Interviewer: The target is an SDR family oxidoreductase from Halosegnis longus: MLAAVHSHMTRTLLLAGAGERIGAGVARRFGAAGWQVALVSRSGAEELADDLDPAVSIRGDITDEDEVNRAVAETREAFGSVDCLVCNASGGGGNSIESADAATLERLWRVRTLGTFHLVQACLDDLRDGGTVLVSGTTYASEPAPEQVEWASAAPATRGLSRTLDAAVEGVQVTYVEIATAVRPPDSDFPGAVGSDDLADRYLELAEASGAVPTRVRLDTQ

The starting design is a 93-residue minibinder: GEEEKEIKKLVKIAVELGVYAKEDPDQRKNDLKLFEKINKKLMKLAKKLYGKDIDINSMEGQIKLMKILFKRFDVEEEDQENTINAIKLMFAR

A model of the two together, with the target as the first chain:
């Protein structure tokens, strides 16, 4: 019996950052598509994981290399090889230059850029054969944001890391997902925003794409 | 009437975006961009019905008119604070 046929059809998502609009939407959409979902967050995402089947919640700080290695090992124990990594962790914050501070700038870089680096490196062997990395971002990576100096400096760094990793590792797709619009929960109807479920459809499309995908995709209102 | 119904809808959206701007700073740029569009439409419509003499081009005028709307639509105090802060952030940049 070729059990490998069934196991090759089951795919695993590792998601860092399960925030209400973007992360939770992605987790639910992949789960609905039959993916196994591992959620990594500092405080845990047990309630979201309980809503999904199959899913696990793993506590980990992605700025800590050892904690990331442990979280990836736990994912492998639960579900096997990681097929898609979504880096969606948030550092929060951001101010104009008058109120900005170096500690916030460093912290945002650690969460967004260093955290992405840790996750990709830890998953590299799993991803090497056609795996996908999706890195959530905003237009701060390509447009100035004087109101959020700390955040606006971290976003280009993460974009640059994403481009470099895509070029550096044959067989791995790394895409920076530039979210250029407000995102609304599924049960809200305000105009000018993308539904979190519609946004998550786009992440799934990128993860399941059979051809080349750009290193940056800009998601906007239709 | 129909205008008041639309104003109530826009207040609800503005309040929601104010919450997101506070709680989800990574998306703040996107949320405040939309807030600005919603608030501009809201101020024009609300001025006609409730704020004839209010200068909606100033931050103080917009906050004044918004407070009138909070009272009319019974907006919770925490939500009021988030919305006012979004107006302040919009005018700070």
């Amino acid at each position: 019996m070729l059990a490998a046929v069934h196991s090759h059809m089951t795919r695993t998502l590792l998601l860092a950052g399960a925030g209400e609009r973007i992360g939770a939407g992605v987790a639910r959409r992949f789960g609905a598509a039959g993916w196994q979902v591992a959620l990594v967050s500092r405080s845990g995402a047990e309630e979201l994981a309980d809503d999904l089947d199959p899913a696990v919640s793993i506590r980990g700080d992605i700025t800590d290399e050892d904690e990331v290695n442990r979280a990836v090992a736990e994912t492998r124990e639960a579900f096997g090889s990681v097929d898609c990594l979504v880096c969606n962790a948030s550092g929060g914050g951001g101010n104009s230059i008058e109120s900005a501070d170096a500690a916030t700038l460093e912290r945002l870089w650690r969460v967004r850029t260093l955290g992405t680096f840790h996750l990709v490196q830890a998953c590299l062997d799993d991803l090497r054969d056609g795996g996908t990395v999706l890195v959530s971002g905003t237009t701060y990576a390509s447009e100035p944001a004087p109101e959020q100096v700390e955040w606006a400096s971290a976003a280009p760094a993460t974009r640059g890391l994403s481009r470099t990793l895509d070029a550096a590792v044959e067989g791995v797709q790394v895409t920076y997902v530039e979210i250029a619009t407000a995102v609304r929960p599924p049960d809200s109807d305000f105009p000018g925003a993308v539904g979190s479920d519609d946004l998550a459809d786009r992440y799934l499309e990128l993860a399941e794409a059979s051809g080349a995908v750009p290193t940056r995709v800009r998601l906007d209102t239709q | 009437g129909e205008e008041e119904k639309e104003i109530k809808k826009l207040v609800k959206i503005a309040v929601e975006l104010g919450v997101y701007a506070k709680e989800d700073p990574d998306q703040r740029k996107n949320d405040l961009k939309l807030f600005e569009k919603i608030n501009k439409k809201l101020m024009k419509l609300a001025k006609k019905l409730y704020g004839k003499d209010i200068d909606i081009n100033s931050m103080e005028g917009q906050i004044k008119l918004m407070k009138i709307l909070f009272k009319r639509f019974d907006v919770e105090e925490e939500d009021q604070e988030n919305t006012i802060n979004a107006i302040k952030l919009m005018f700070a940049r």

How does it sit?

Designer: Its first helix lies against target F190, with binder I13, L17 and Y20 making contact. The following loop puts D26 beside target S90 and W151. On the second helix, K29 meets target Y140 and E143, N30 hydrogen-bonds to the backbone of target I179 and T181, and D31 pairs with target R21. However plausible, all these structures and binding effects are computed, not measured.

Interviewer: Tell me if Y20R+D26E+L34H compromises predicted binding.

Designer: Yes, severely, and no reliable pose emerges. Y20 rests on target R21, P185 and F190, and L34 on target A182 and G192, so polar replacements may suit them poorly. Lengthening D26 could also disturb its hydrogen bonds. The starting design remains the parent sequence.

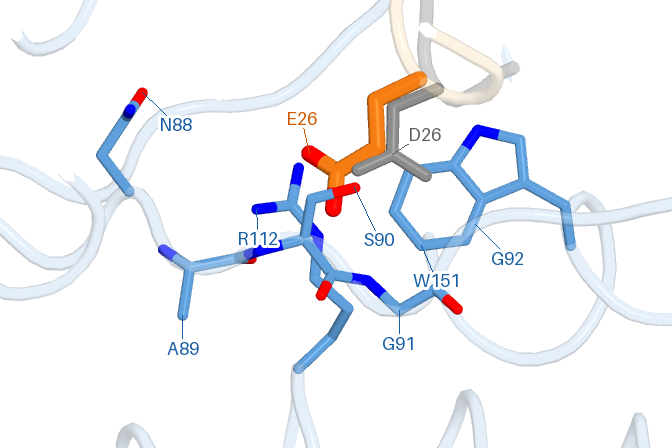
D26E overlaid on the earlier pose near target S90, R112 and W151, with the old side chain gray, the new orange and target residues blue. In every panel, a dashed line is a polar contact in that particular model; some don't hold up in repeat predictions, and the text doesn't count them.

Interviewer: True or false: L17V+Q27A+R28L+L34I changes predicted binding very little.

Designer: False; it deteriorates sharply, leaving the pose uncertain, so the changes are dropped. L17 and L34 become beta-branched, which may spoil their fit against target F190 and A182. Alanine also shortens Q27, which touches target I22, while R28 only grazes the target.

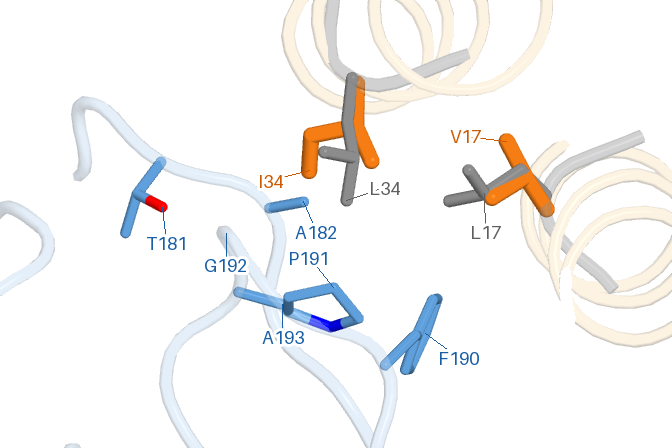
L34I and L17V overlaid on the earlier pose near target A182, F190 and G192.

Interviewer: Should Y20W+P25A+Q27A+K29E be considered a downgrade?

Designer: Yes, a large predicted downgrade, with no dependable pose. K29E puts an acid where lysine pairs with target E143, inviting repulsion. But the trial also enlarges Y20, trims Q27 and removes the proline lying on target G92 and G93, so the cause is unresolved.

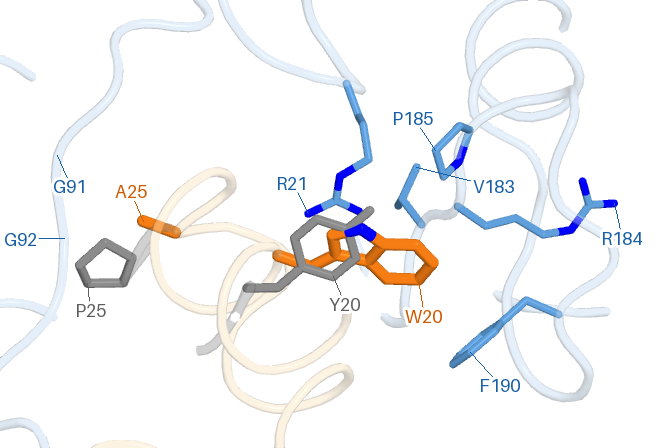
Y20W and P25A near target R21, G92, P185 and F190.

Interviewer: Assume D26F is introduced. Is binding predicted to drop?

Designer: No, it's predicted to rise greatly, and this becomes the parent sequence. Aspartate hydrogen-bonds to target S90 and G92. Phenylalanine gives up those bonds, keeps contact with S90 and W151, and reaches target I22, S136, G137 and T138. The ring seems to fill a pocket that aspartate leaves partly empty. Binder P25 and Q27 also gain hydrogen bonds to the target's backbone.

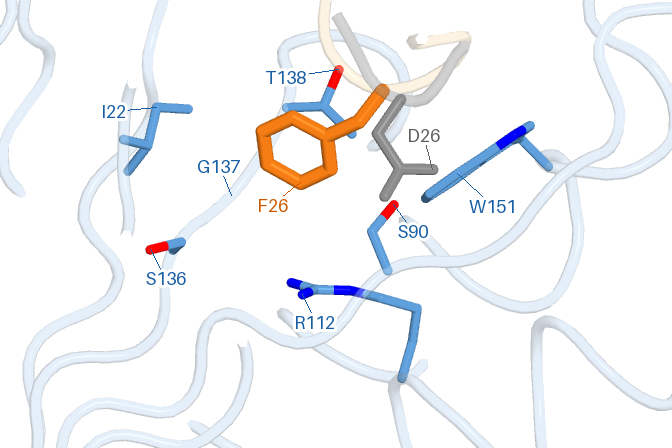
D26F among target I22, S90, S136, G137, T138 and W151.

Interviewer: Characterise the effect of Y20L+K29L+D31Y.

Designer: Favourable: predicted binding improves, and all three carry forward. L20 lies on target P185 and F190, leaving R21. L29 keeps lysine's contacts with target Y140 but loses the salt bridge to E143. Y31 trades its salt bridge with target R21 for packing on A182 and a hydrogen bond to the V183 backbone. Close packing may matter more here than charge pairs, though no change is tested alone.

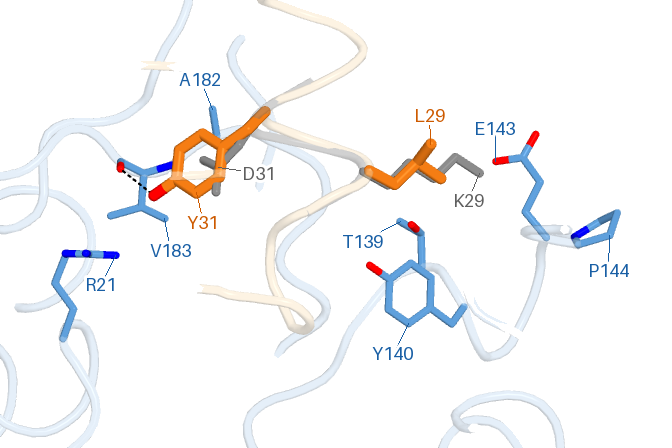
K29L and D31Y near target R21, Y140, E143, A182 and V183.

Interviewer: Tell me if L20Y+E78D+A92S compromises binding.

Designer: Yes, heavily in the prediction, so the parent sequence stands. Tyrosine regains target R21, S92 hydrogen-bonds to target E147, and position 78 has no stable contact either way. Meanwhile binder F26 slips off target I22, and Q27 loses its bond to target T181. These mixed shifts don't clearly explain so large a loss.

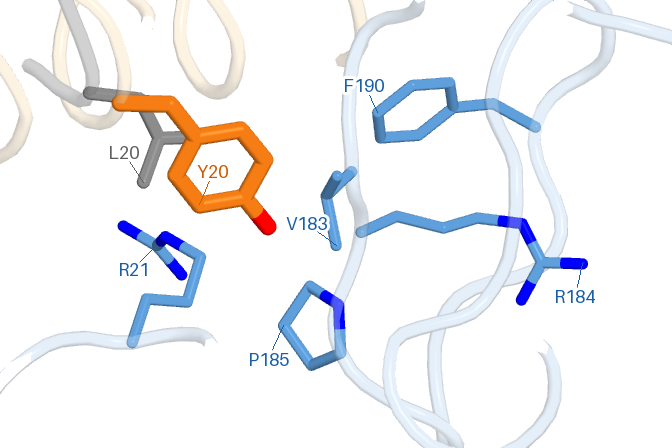
L20Y beside target R21, P185 and F190.

Interviewer: True or false: I13Q+L17D+L20A+P25E changes predicted binding very little.

Designer: False; it falls steeply, and no pose can be trusted. I13, L17 and L20 all cover target F190, and making them polar or small probably dismantles that hydrophobic patch. P25E also puts a charge against target G92 and G93.

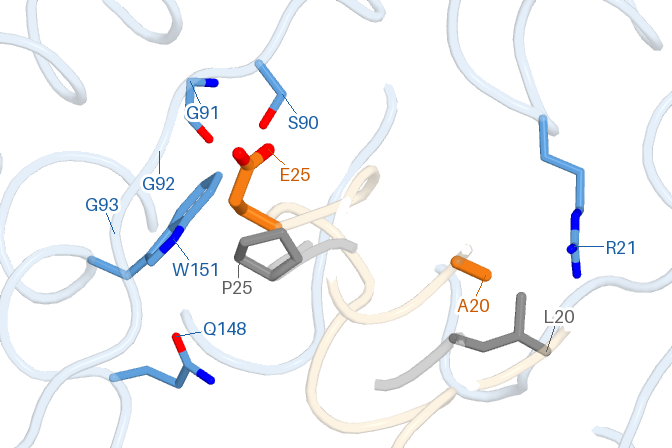
P25E and L20A near target R21, G92, G93 and W151.

Interviewer: We would like to know whether F26I is a downgrade.

Designer: Yes, a major one by prediction. Isoleucine touches target T138 and W151 and makes backbone hydrogen bonds, but it misses I22, S136 and G137. Binder Q27 also loses its bonds to target T181 and V183. Being hydrophobic apparently isn't enough without the ring's reach, so F26 stays.

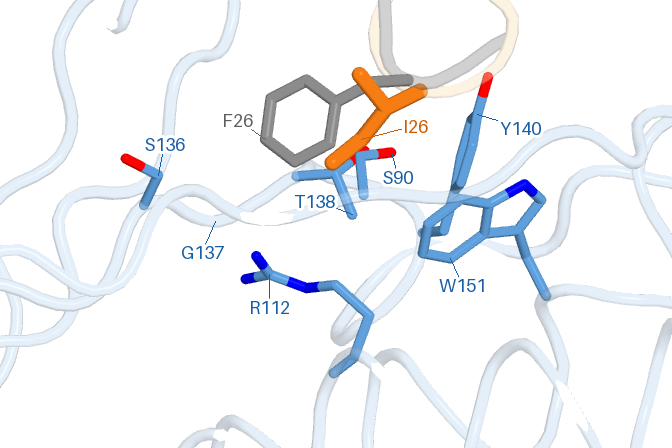
F26I near target S136, G137, T138, Y140 and W151.

Interviewer: Assume F26N instead. Is binding predicted to drop?

Designer: Yes, a long way. Asparagine hydrogen-bonds to target S90 and touches W151, much like the original aspartate, but abandons the rest of the pocket. That bond seems a poor exchange for the ring's packing.

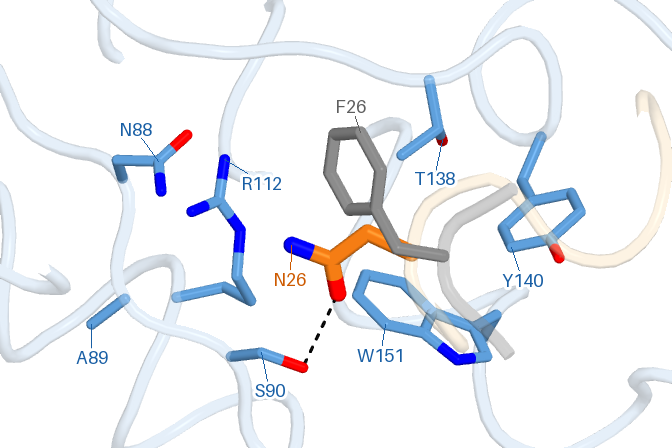
F26N near target S90, T138 and W151.

Interviewer: Characterise the effect of I13W+A14L+G18A+L32I.

Designer: Favourable: modelled binding improves, giving a new parent sequence. Where isoleucine touches only target F190, tryptophan spreads across D189, F190 and P191 and hydrogen-bonds to D189. Binder K12 pairs with D189 too, although E16 now sits near that like charge. The other changed residues make no lasting target contact, but could help the fold, since alanine favors a helix more than glycine does. W13 is a likely contributor, but its share is unknown.

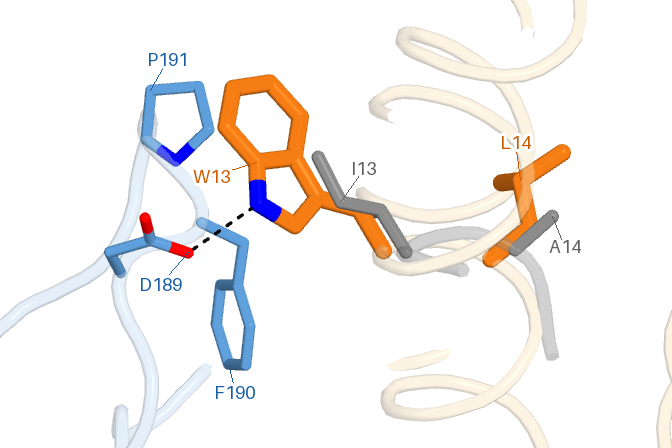
I13W and A14L, with target D189, F190 and P191.

Interviewer: Tell me if E16A+L20F+F26L compromises predicted binding.

Designer: Yes, badly, so it is set aside. L26 retains target T138 and W151 but loses S90, R112, S136 and G137, echoing isoleucine's shortfall. A16 removes the acid near target D189, but also the hydrogen bond to S188. F20 adds contact with target R21. I suspect the missing ring at 26, though it isn't isolated here.

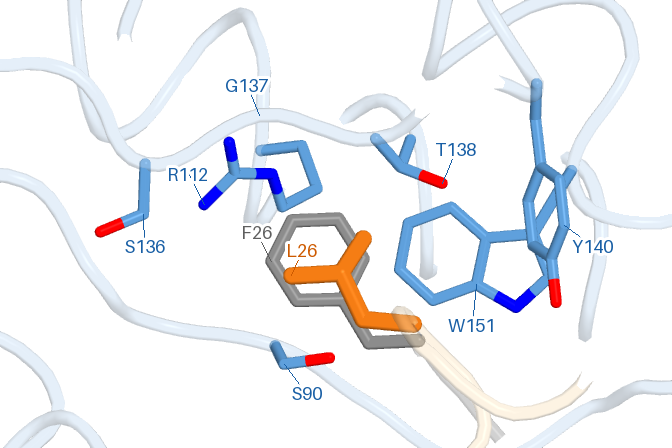
F26L near target S90, R112, S136, G137, T138 and W151.

Interviewer: True or false: W13I+F26D+Q27F+L29P changes predicted binding very little.

Designer: False; it deteriorates greatly. I13 retreats to target F190 alone. D26 gains a salt bridge with target R112, but approaches the acidic target E20 and loses the packing on S136 through T138. F27 touches target I22 and I179 while giving up glutamine's bond to G137. P29 still meets target Y140, though proline may strain the helix. None is kept.

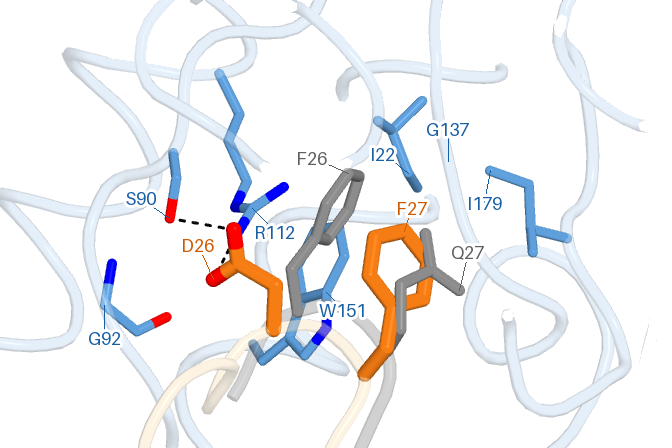
F26D and Q27F near target I22, S90, R112, G137 and I179.

Interviewer: Is P25F a downgrade from the parent sequence?

Designer: No, it's predicted to be essentially a lateral move, and proline stays. Phenylalanine extends the contact from target G92 to G93 and G94, and its backbone bonds to Q148 as well as Y140. But binder F26 loses its bond to target T138, and N30 and L34 lose some packing. The gains and losses may cancel.

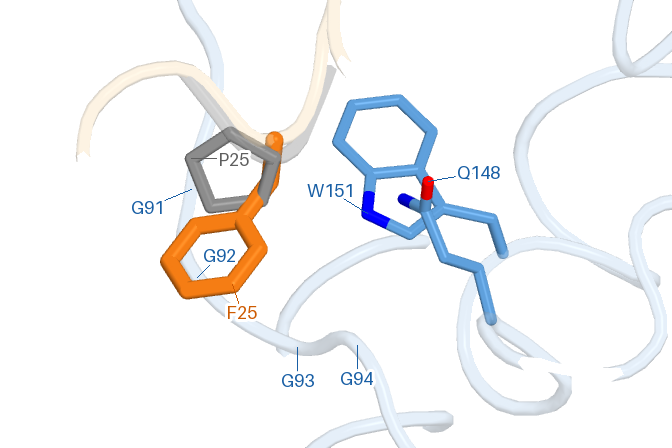
P25F beside target G92, G93, G94 and Q148.

Interviewer: Assume P25L+R28T+I38V. Is binding predicted to drop?

Designer: Yes, it is, so the parent sequence holds. L25 still touches target G92, but positions 25 and 28 both lose their backbone bonds to target Y140, and F26 loses its bond to target T138. That suggests a less well seated loop. V38 gives up only a glancing contact with target P191.

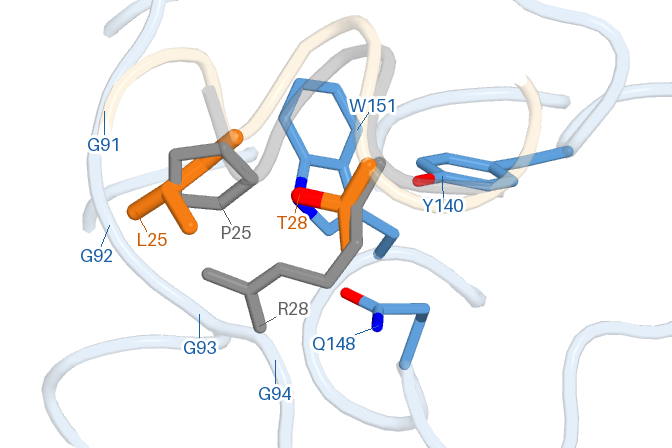
P25L and R28T near target G92, Y140 and Q148.

Interviewer: Characterise the effect of E16Y+Q27R+N30R.

Designer: Very unfavourable: predicted binding suffers, with no credible pose. Q27 and N30 hydrogen-bond to the target's backbone at G137, I179 and T181, where long, charged arginines may not fit. E16Y also replaces the partner of target S188, so the blame can't be assigned.

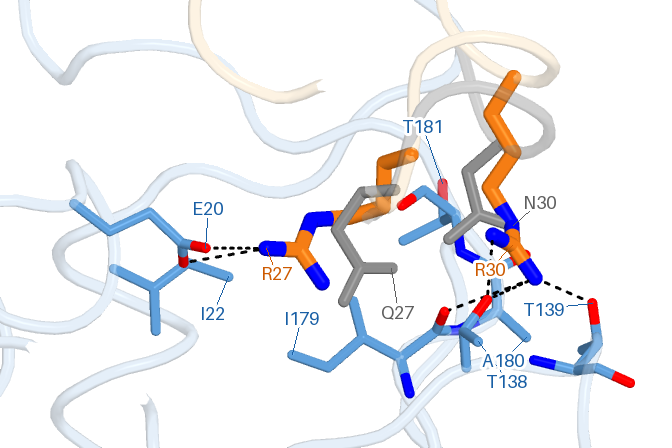
N30R and Q27R near target T138, I179, A180 and T181.

Interviewer: Tell me if L17A compromises predicted binding.

Designer: Yes, it does. Leucine lies against target F190, whereas alanine makes no consistent target contact. With nothing else reported to shift, that lost hydrophobic packing is the likely cause. L17 stays.

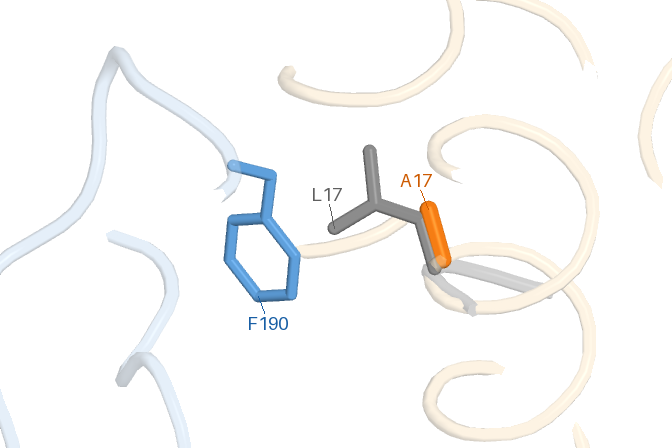
L17A beside target F190.

Interviewer: Which design comes out best?

Designer: The one carrying I13W+A14L+G18A+Y20L+D26F+K29L+D31Y+L32I. It is predicted to bind far better than the start, with a confidently modelled interface. Its sequence is: GEEEKEIKKLVKWLVELAVLAKEDPFQRLNYIKLFEKINKKLMKLAKKLYGKDIDINSMEGQIKLMKILFKRFDVEEEDQENTINAIKLMFAR

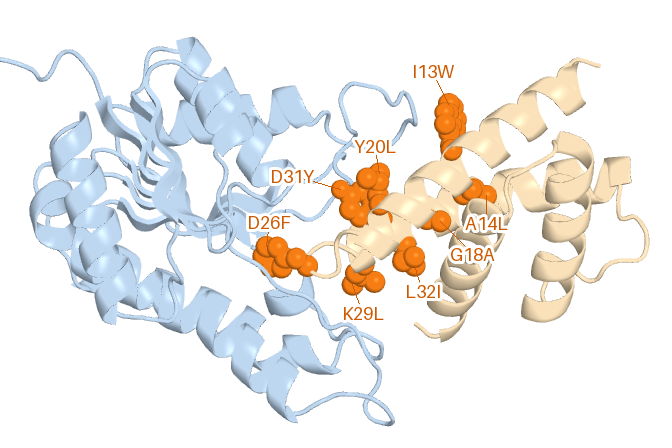
The final complex, with the target pale blue, the binder pale orange and side chains that differ from the start as orange spheres.

Interviewer: What does this target want from a binder?

Designer: The predictions most clearly favor phenylalanine at binder position 26, in the pocket lined by target S90, R112, S136 through T138 and W151. They also favor hydrophobic cover for target F190. L17 has direct support, while W13 and L20 arrive with other changes.

Less directly, they favor the amides Q27 and N30 for bonding to the target's backbone, L29 against target Y140, and Y31 and L34 against target A182. Position 25 accepts proline or phenylalanine.

They disfavor aliphatic or small polar residues at 26 and alanine at 17. On evidence from combined changes only, they also argue against polar replacements around target F190 and arginines at 27 and 30.